Interviewer: The target is the co-chaperonin GroES from an unclassified Candidatus Dependentiae bacterium, and the binder is a nanobody.

The target sequence is: MDYSKIRPLYDKILVKRFEGNESKTASGIIIPDTAKEKAQTAKVVATGEGRLDISSGKIIPLKIKVGDVVFLSKYAGAEAGDNYIIVREDEVIGIVEK

The starting nanobody is: QVQLVESGGGLVQAGGSLRLSCAASGIIFRYYSMAWYRQDPGKQRALVARILRQGNTYYDDSVKGRFTISRDNAKNTVHLQMNSLKPEDTAVYYCNARLLLSGENYWGQGTQVTVSS

Predicted starting complex, target first:
């Protein structure tokens, strides 16, 4: 399954672990040692349409955007496969600033 | 301290069955992806089966339909039910625990499986 194609709903976001080494060899993917150095961070691949506000009935757009690097609890989310994780917006501790 | 302790290996005739068990301590088990790997002499460890925290499973093609991975989060255990064993299934089998967001990756000490013809 191509897990990059999952479209998160509402307040969920799709993130990918192992930033920075996106190179692929002819025989497979190399997972770099830097994974531990970038622990608890992941790159946002896709976002839901927004949080449903029960009191107003409106969809509130997420502050998190595709391309952001987010900091997460190490226990957050649901692992989808191929280093992809689905988390709720409220499970994001922060956005890593430039 | 994290410990993964395998058991259930041994000598079995071809066509027989074994059930490997791995008991985990020192981790909050329900959050970890669990797997069984095998190692042949002089070779790198190879994935046999994996079970994600959500229960999704993955199998090497050579064991599909014969092996079943399962987990018991109440007992902090992962199991490999090995049916219709073949001599080529002979290897040391290792339990593995992985937590993707932390980069944690833990290994047991292995249990020998030997399948005689």
């Amino acid at each position: 399954m191509d897990y990059s194609k999952i479209r998160p709903l509402y307040d969920k976001i799709l993130v990918k672990r192992f930033e920075g080494n996106e190179s692929k060899t002819a025989s497979g993917i190399i997972i770099p040692d830097t994974a531990k150095e970038k622990a608890q961070t992941a790159k946002v691949v896709a976002t839901g349409e927004g949080r449903l506000d029960i009191s107003s009935g409106k969809i509130i757009p997420l502050k998190i955007k595709v391309g952001d690097v987010v900091f997460l609890s190490k226990y957050a989310g649901a692992e989808a496969g191929d280093n992809y994780i689905i988390v709720r917006e409220d499970e994001v501790i922060g956005i890593v600033e430039k | 301290q994290v410990q993964l302790v395998e058991s259930g290996g041994g000598l079995v005739q071809a066509g027989g069955s074994l059930r490997l068990s791995c008991a985990a301590s020192g981790i909050i088990f329900r959050y970890y992806s669990m797997a069984w790997y095998r190692q042949d002499p002089g070779k790198q460890r190879a994935l046999v089966a994996r079970i994600l925290r959500q229960g999704n499973t993955y199998y090497d093609d050579s064991v599909k339909g014969r092996f079943t991975i399962s987990r018991d989060n109440a007992k902090n255990t992962v199991h490999l039910q090995m049916n219709s064993l073949k001599p080529e299934d002979t290897a040391v089998y290792y339990c593995n625990a992985r937590l993707l967001l932390s980069g944690e990756n833990y290994w047991g000490q292995g249990t020998q499986v030997t399948v005689s013809s």

Where do they meet?

Designer: On a surface made mostly of loops. Numbering each chain sequentially, the nanobody's CDR1 rests against target Y75, CDR2 follows the target from Y75 to E79, and CDR3 sets three consecutive leucines among target residues including R17, K74 and I85. All structures and outcomes here are computed, not measured, and may be mistaken. Each design is compared with its parent, the best design so far.

Interviewer: Is the nanobody mutation L52D likely to gain or lose affinity?

Designer: It is predicted to lose a great deal. In the parent, L52 in CDR2 lies against target E79, while the mutant has no reliable pose. Aspartate would put a negative charge beside that glutamate, so repulsion is a plausible cause.

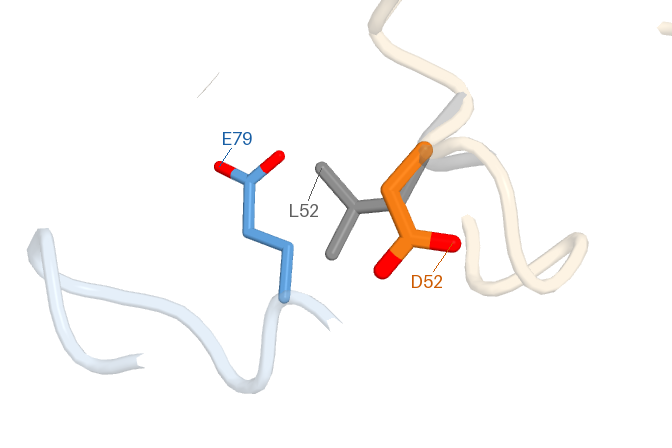
L52D is shown near target E79, with the old side chain gray, the new one orange and target residues blue. These views use one predicted model apiece and draw its polar contacts as dashes; the description keeps to bonds found in a majority of the models.

Interviewer: How would L99Y change the interaction?

Designer: It would weaken it sharply, according to the prediction. L99 in CDR3 nestles against target K74 and Y75, and with tyrosine no convincing complex emerges. The larger ring may not fit there.

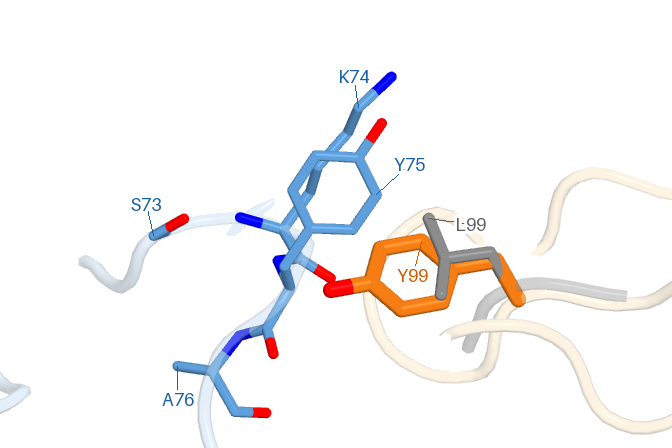
L99Y is shown with target S73, K74, Y75 and A76.

Interviewer: Is Y32Q tolerated without loss of affinity?

Designer: No, predicted affinity falls steeply. Y32 in CDR1 only grazes target Y75, yet glutamine leaves the nanobody's placement uncertain. So faint a contact doesn't explain the loss.

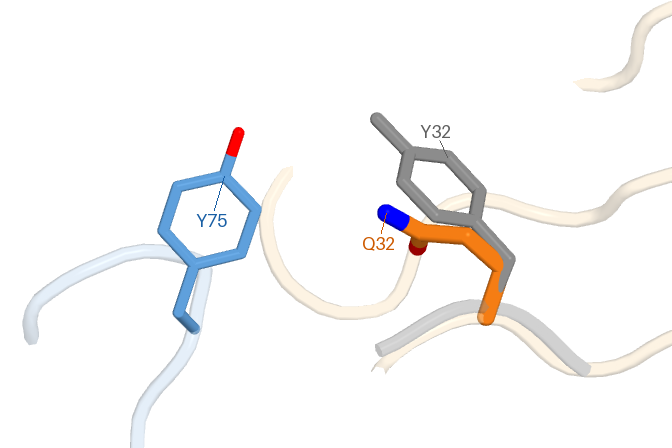
Y32Q is shown beside target Y75.

Interviewer: Would Y32I gain or lose affinity?

Designer: A large loss is expected, again without a dependable pose. Neither a polar nor a hydrophobic replacement works, so the tyrosine may help shape the nanobody's own loops near target Y75.

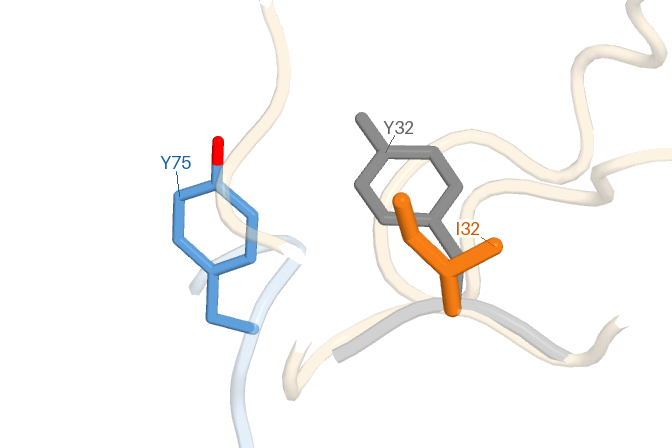
Y32I is shown beside target Y75.

Interviewer: What would L100K do to the interaction?

Designer: It is predicted to weaken it greatly. L100 in CDR3 sits against target R17, E79, N83 and I85, and its backbone hydrogen-bonds to R17. The mutant cannot be placed reliably. Lysine might seem a partner for E79, but it would also bring positive charge near R17 and probably cover I85 less well.

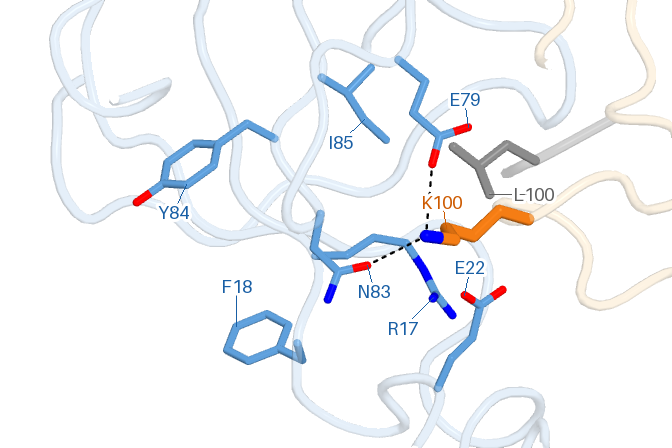
L100K is shown among target R17, E79, N83 and I85.

Interviewer: Can the nanobody take Y58R without losing affinity?

Designer: Yes, and predicted affinity even improves. Y58 in CDR2 hydrogen-bonds to target Y3, whereas arginine forms a salt bridge with target D82. A long, positive side chain seems to suit this acidic spot. This design becomes the parent.

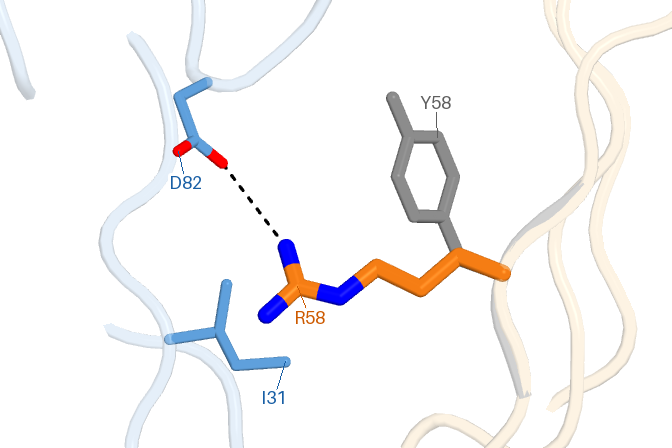
Y58R is shown with target I31 and D82.

Interviewer: Is L99T likely to raise or lower affinity?

Designer: To lower it severely, by the prediction, and no trustworthy pose remains. Threonine is probably too short and polar to replace leucine against target K74 and Y75. Together with the tyrosine result, this suggests a need for a medium-sized hydrophobic side chain.

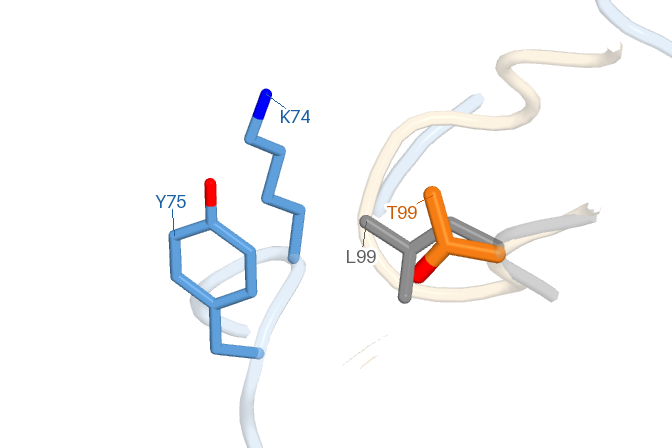
L99T is shown against target K74 and Y75.

Interviewer: How would L101Y affect binding?

Designer: Modelled binding becomes much weaker. L101 in CDR3 tucks among target R17, L72, K74, A76 and I85, with a hydrogen bond between its backbone and that of target Q40. The mutant has no clear placement. Tyrosine may overfill this partly hydrophobic recess.

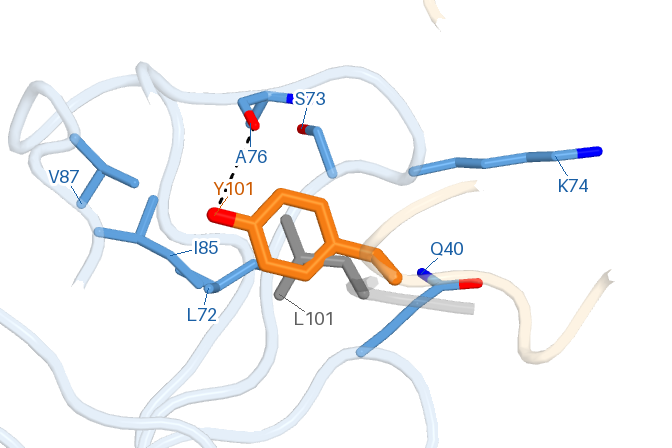
L101Y is shown among target Q40, L72, K74, A76 and I85.

Interviewer: Is Y31E tolerated?

Designer: No, the prediction is a loss of affinity. Glutamate at this CDR1 position still leans on target Y75, as tyrosine does, but the nanobody shifts. Its R53 gains a hydrogen bond to the backbone of target A76, while its R58 loses the salt bridge to target D82. That exchange may be the cost.

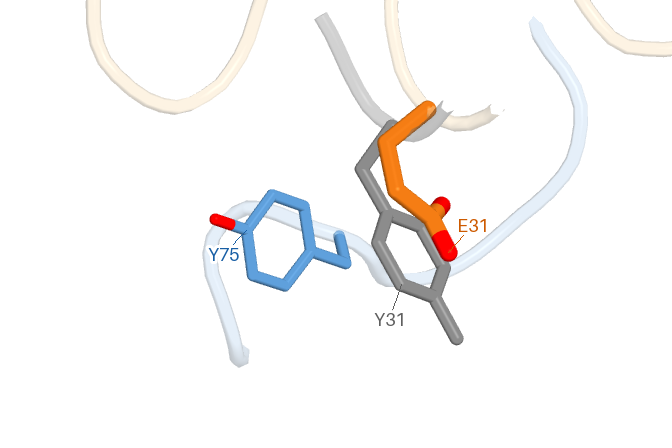
Y31E is shown next to target Y75.

Interviewer: Does Y31I stand to gain or lose affinity?

Designer: It is expected to lose heavily. The parent's Y31 touches target Y75, but isoleucine yields no credible complex. Hydrophobicity alone appears insufficient, and branching close to the backbone might strain the loop.

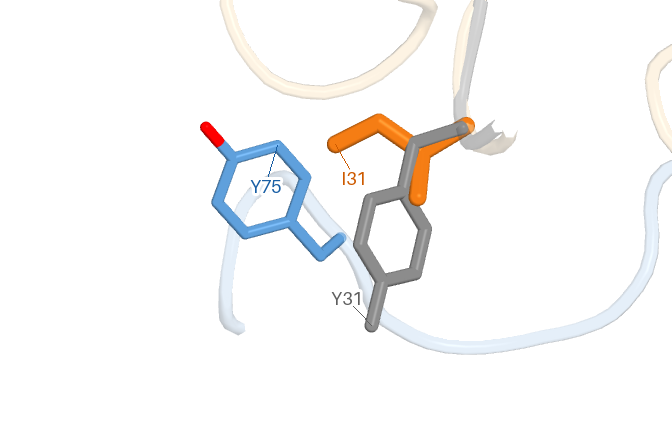
Y31I is shown next to target Y75.

Interviewer: How would L100S alter the interaction?

Designer: The computed interaction is far weaker, with no well-defined pose. In this parent, L100 contacts target R17, T34, E79, N83 and I85. Serine could in principle keep the backbone hydrogen bond to R17, but it probably lacks the branched nonpolar surface needed here, as does lysine.

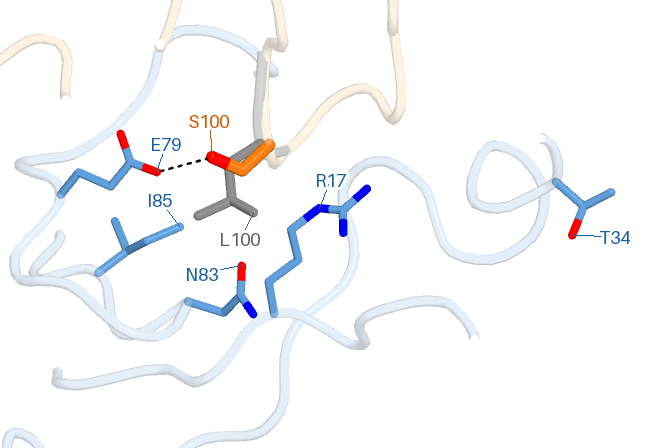
L100S is shown among target R17, T34, E79, N83 and I85.

Interviewer: Is G103Y tolerated without loss of affinity?

Designer: Yes, and affinity is even predicted to rise. G103 in CDR3 only brushes target R17 and K36. Tyrosine lies against target R17, G20, A35 and A39 and hydrogen-bonds to the backbone of F18. The pose shifts and nanobody L101 loses contact with target A76, but the newly covered surface seems to outweigh that. The new parent carries Y58R/G103Y.

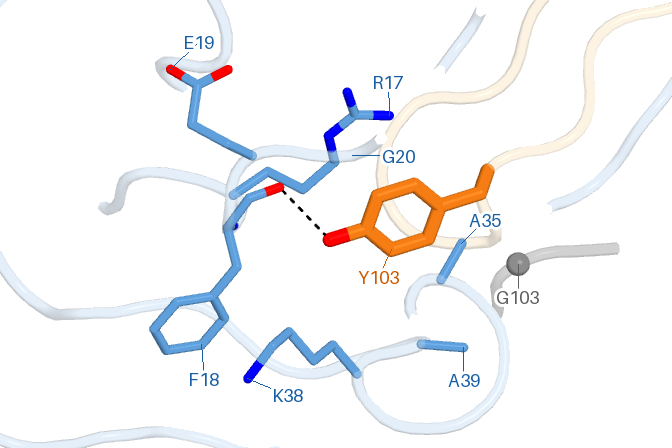
G103Y is shown with target R17, F18, G20, A35 and A39.

Interviewer: On this parent, would L100S gain or lose affinity?

Designer: Once more, a large loss is predicted. L100 still meets target R17, E79 and I85 and keeps its backbone bond to R17, while serine leaves the pose unresolved. The added tyrosine apparently cannot make up for this leucine.

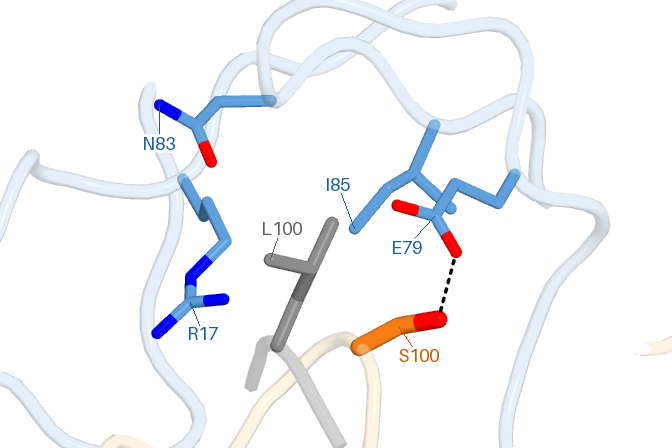
L100S is shown among target R17, E79, N83 and I85.

Interviewer: How would Y31G change binding?

Designer: It likely wouldn't, as predicted affinity stays about level. Glycine gives up most of the contact with target Y75, but nanobody R53 now settles against that ring and hydrogen-bonds to the backbone of target A76, which may compensate. Glycine might allow an adjustment that bulkier replacements hinder, although Y31E and Y31I come from a different parent. The mutation is not carried forward.

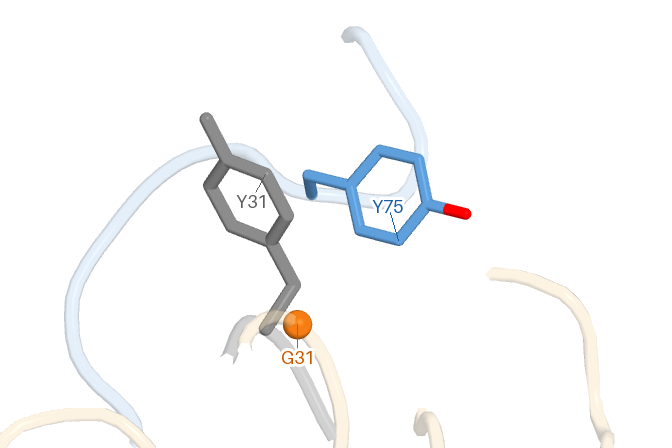
Y31G is shown next to target Y75.

Interviewer: Does affinity hold with S102T?

Designer: No, computed affinity drops sharply. Serine and threonine at this CDR3 position both touch target K74, but in the mutant the neighbouring L101 loses its own contact with K74. The extra methyl group may nudge the loop, though the contacts hardly explain so large an effect.

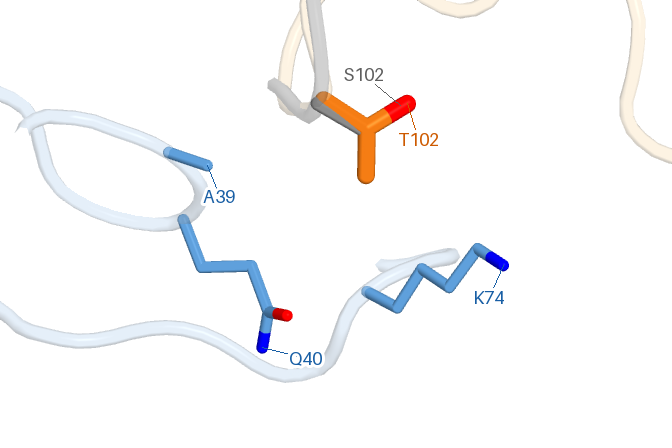
S102T is shown with target A39, Q40 and K74.

Interviewer: Is Y106T likely to gain or lose affinity?

Designer: The prediction is a heavy loss, with no reliable placement. Y106 in CDR3 has no consistent contact with the target, so the interface offers no direct explanation. Its ring may support the loop's shape.

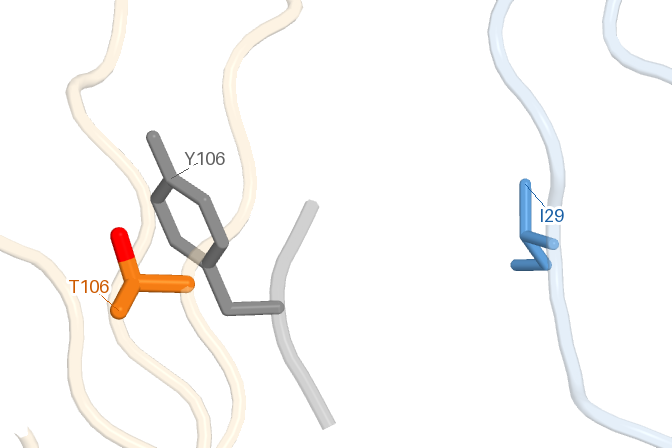
Y106T is shown with target I29.

Interviewer: Which design is best overall?

Designer: Y58R/G103Y, which is predicted to bind far better than the starting nanobody, with moderate confidence in its modelled interface.

Its sequence is: QVQLVESGGGLVQAGGSLRLSCAASGIIFRYYSMAWYRQDPGKQRALVARILRQGNTRYDDSVKGRFTISRDNAKNTVHLQMNSLKPEDTAVYYCNARLLLSYENYWGQGTQVTVSS

Here nanobody R58 hydrogen-bonds to the backbone of target A80 instead of pairing with D82. Nanobody R98 forms a salt bridge with target E79. The framework also takes part, with R45 hydrogen-bonding to the backbone of target A26 and W107 resting on target I29.

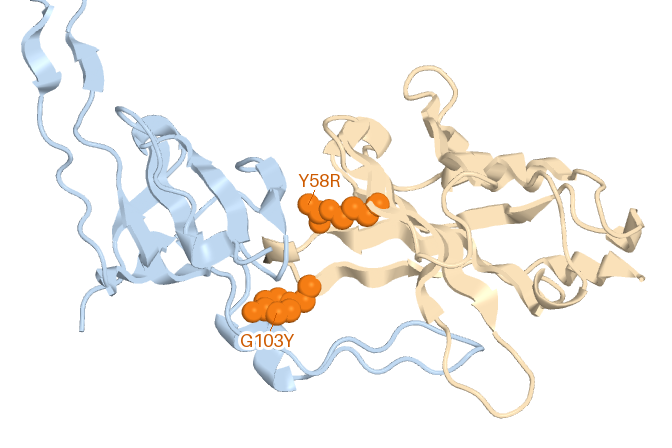
The whole complex is shown with the target pale blue, the nanobody pale orange and the Y58R/G103Y side chains as orange spheres.

Interviewer: What does this target want from a binder?

Designer: The predictions favor three CDR3 leucines: L99 against target K74 and Y75, L100 against R17, E79 and I85, and L101 against L72, K74 and I85. Backbone hydrogen bonds to target R17 and Q40 accompany them, as does a salt bridge from nanobody E104 to target K74. They also favor a small serine at nanobody position 102, a tyrosine at 103 that adds both packing and a hydrogen bond, and an arginine at 58 near target A80 and D82.

They argue against an acid at nanobody position 52, facing target E79, and against bulky aromatic, small polar or charged replacements in the leucine run. Nanobody position 31 accepts tyrosine or, in the best design, glycine, while glutamate and isoleucine fare poorly. The predictions also favor keeping the nanobody's Y32 and Y106, however little they touch the target.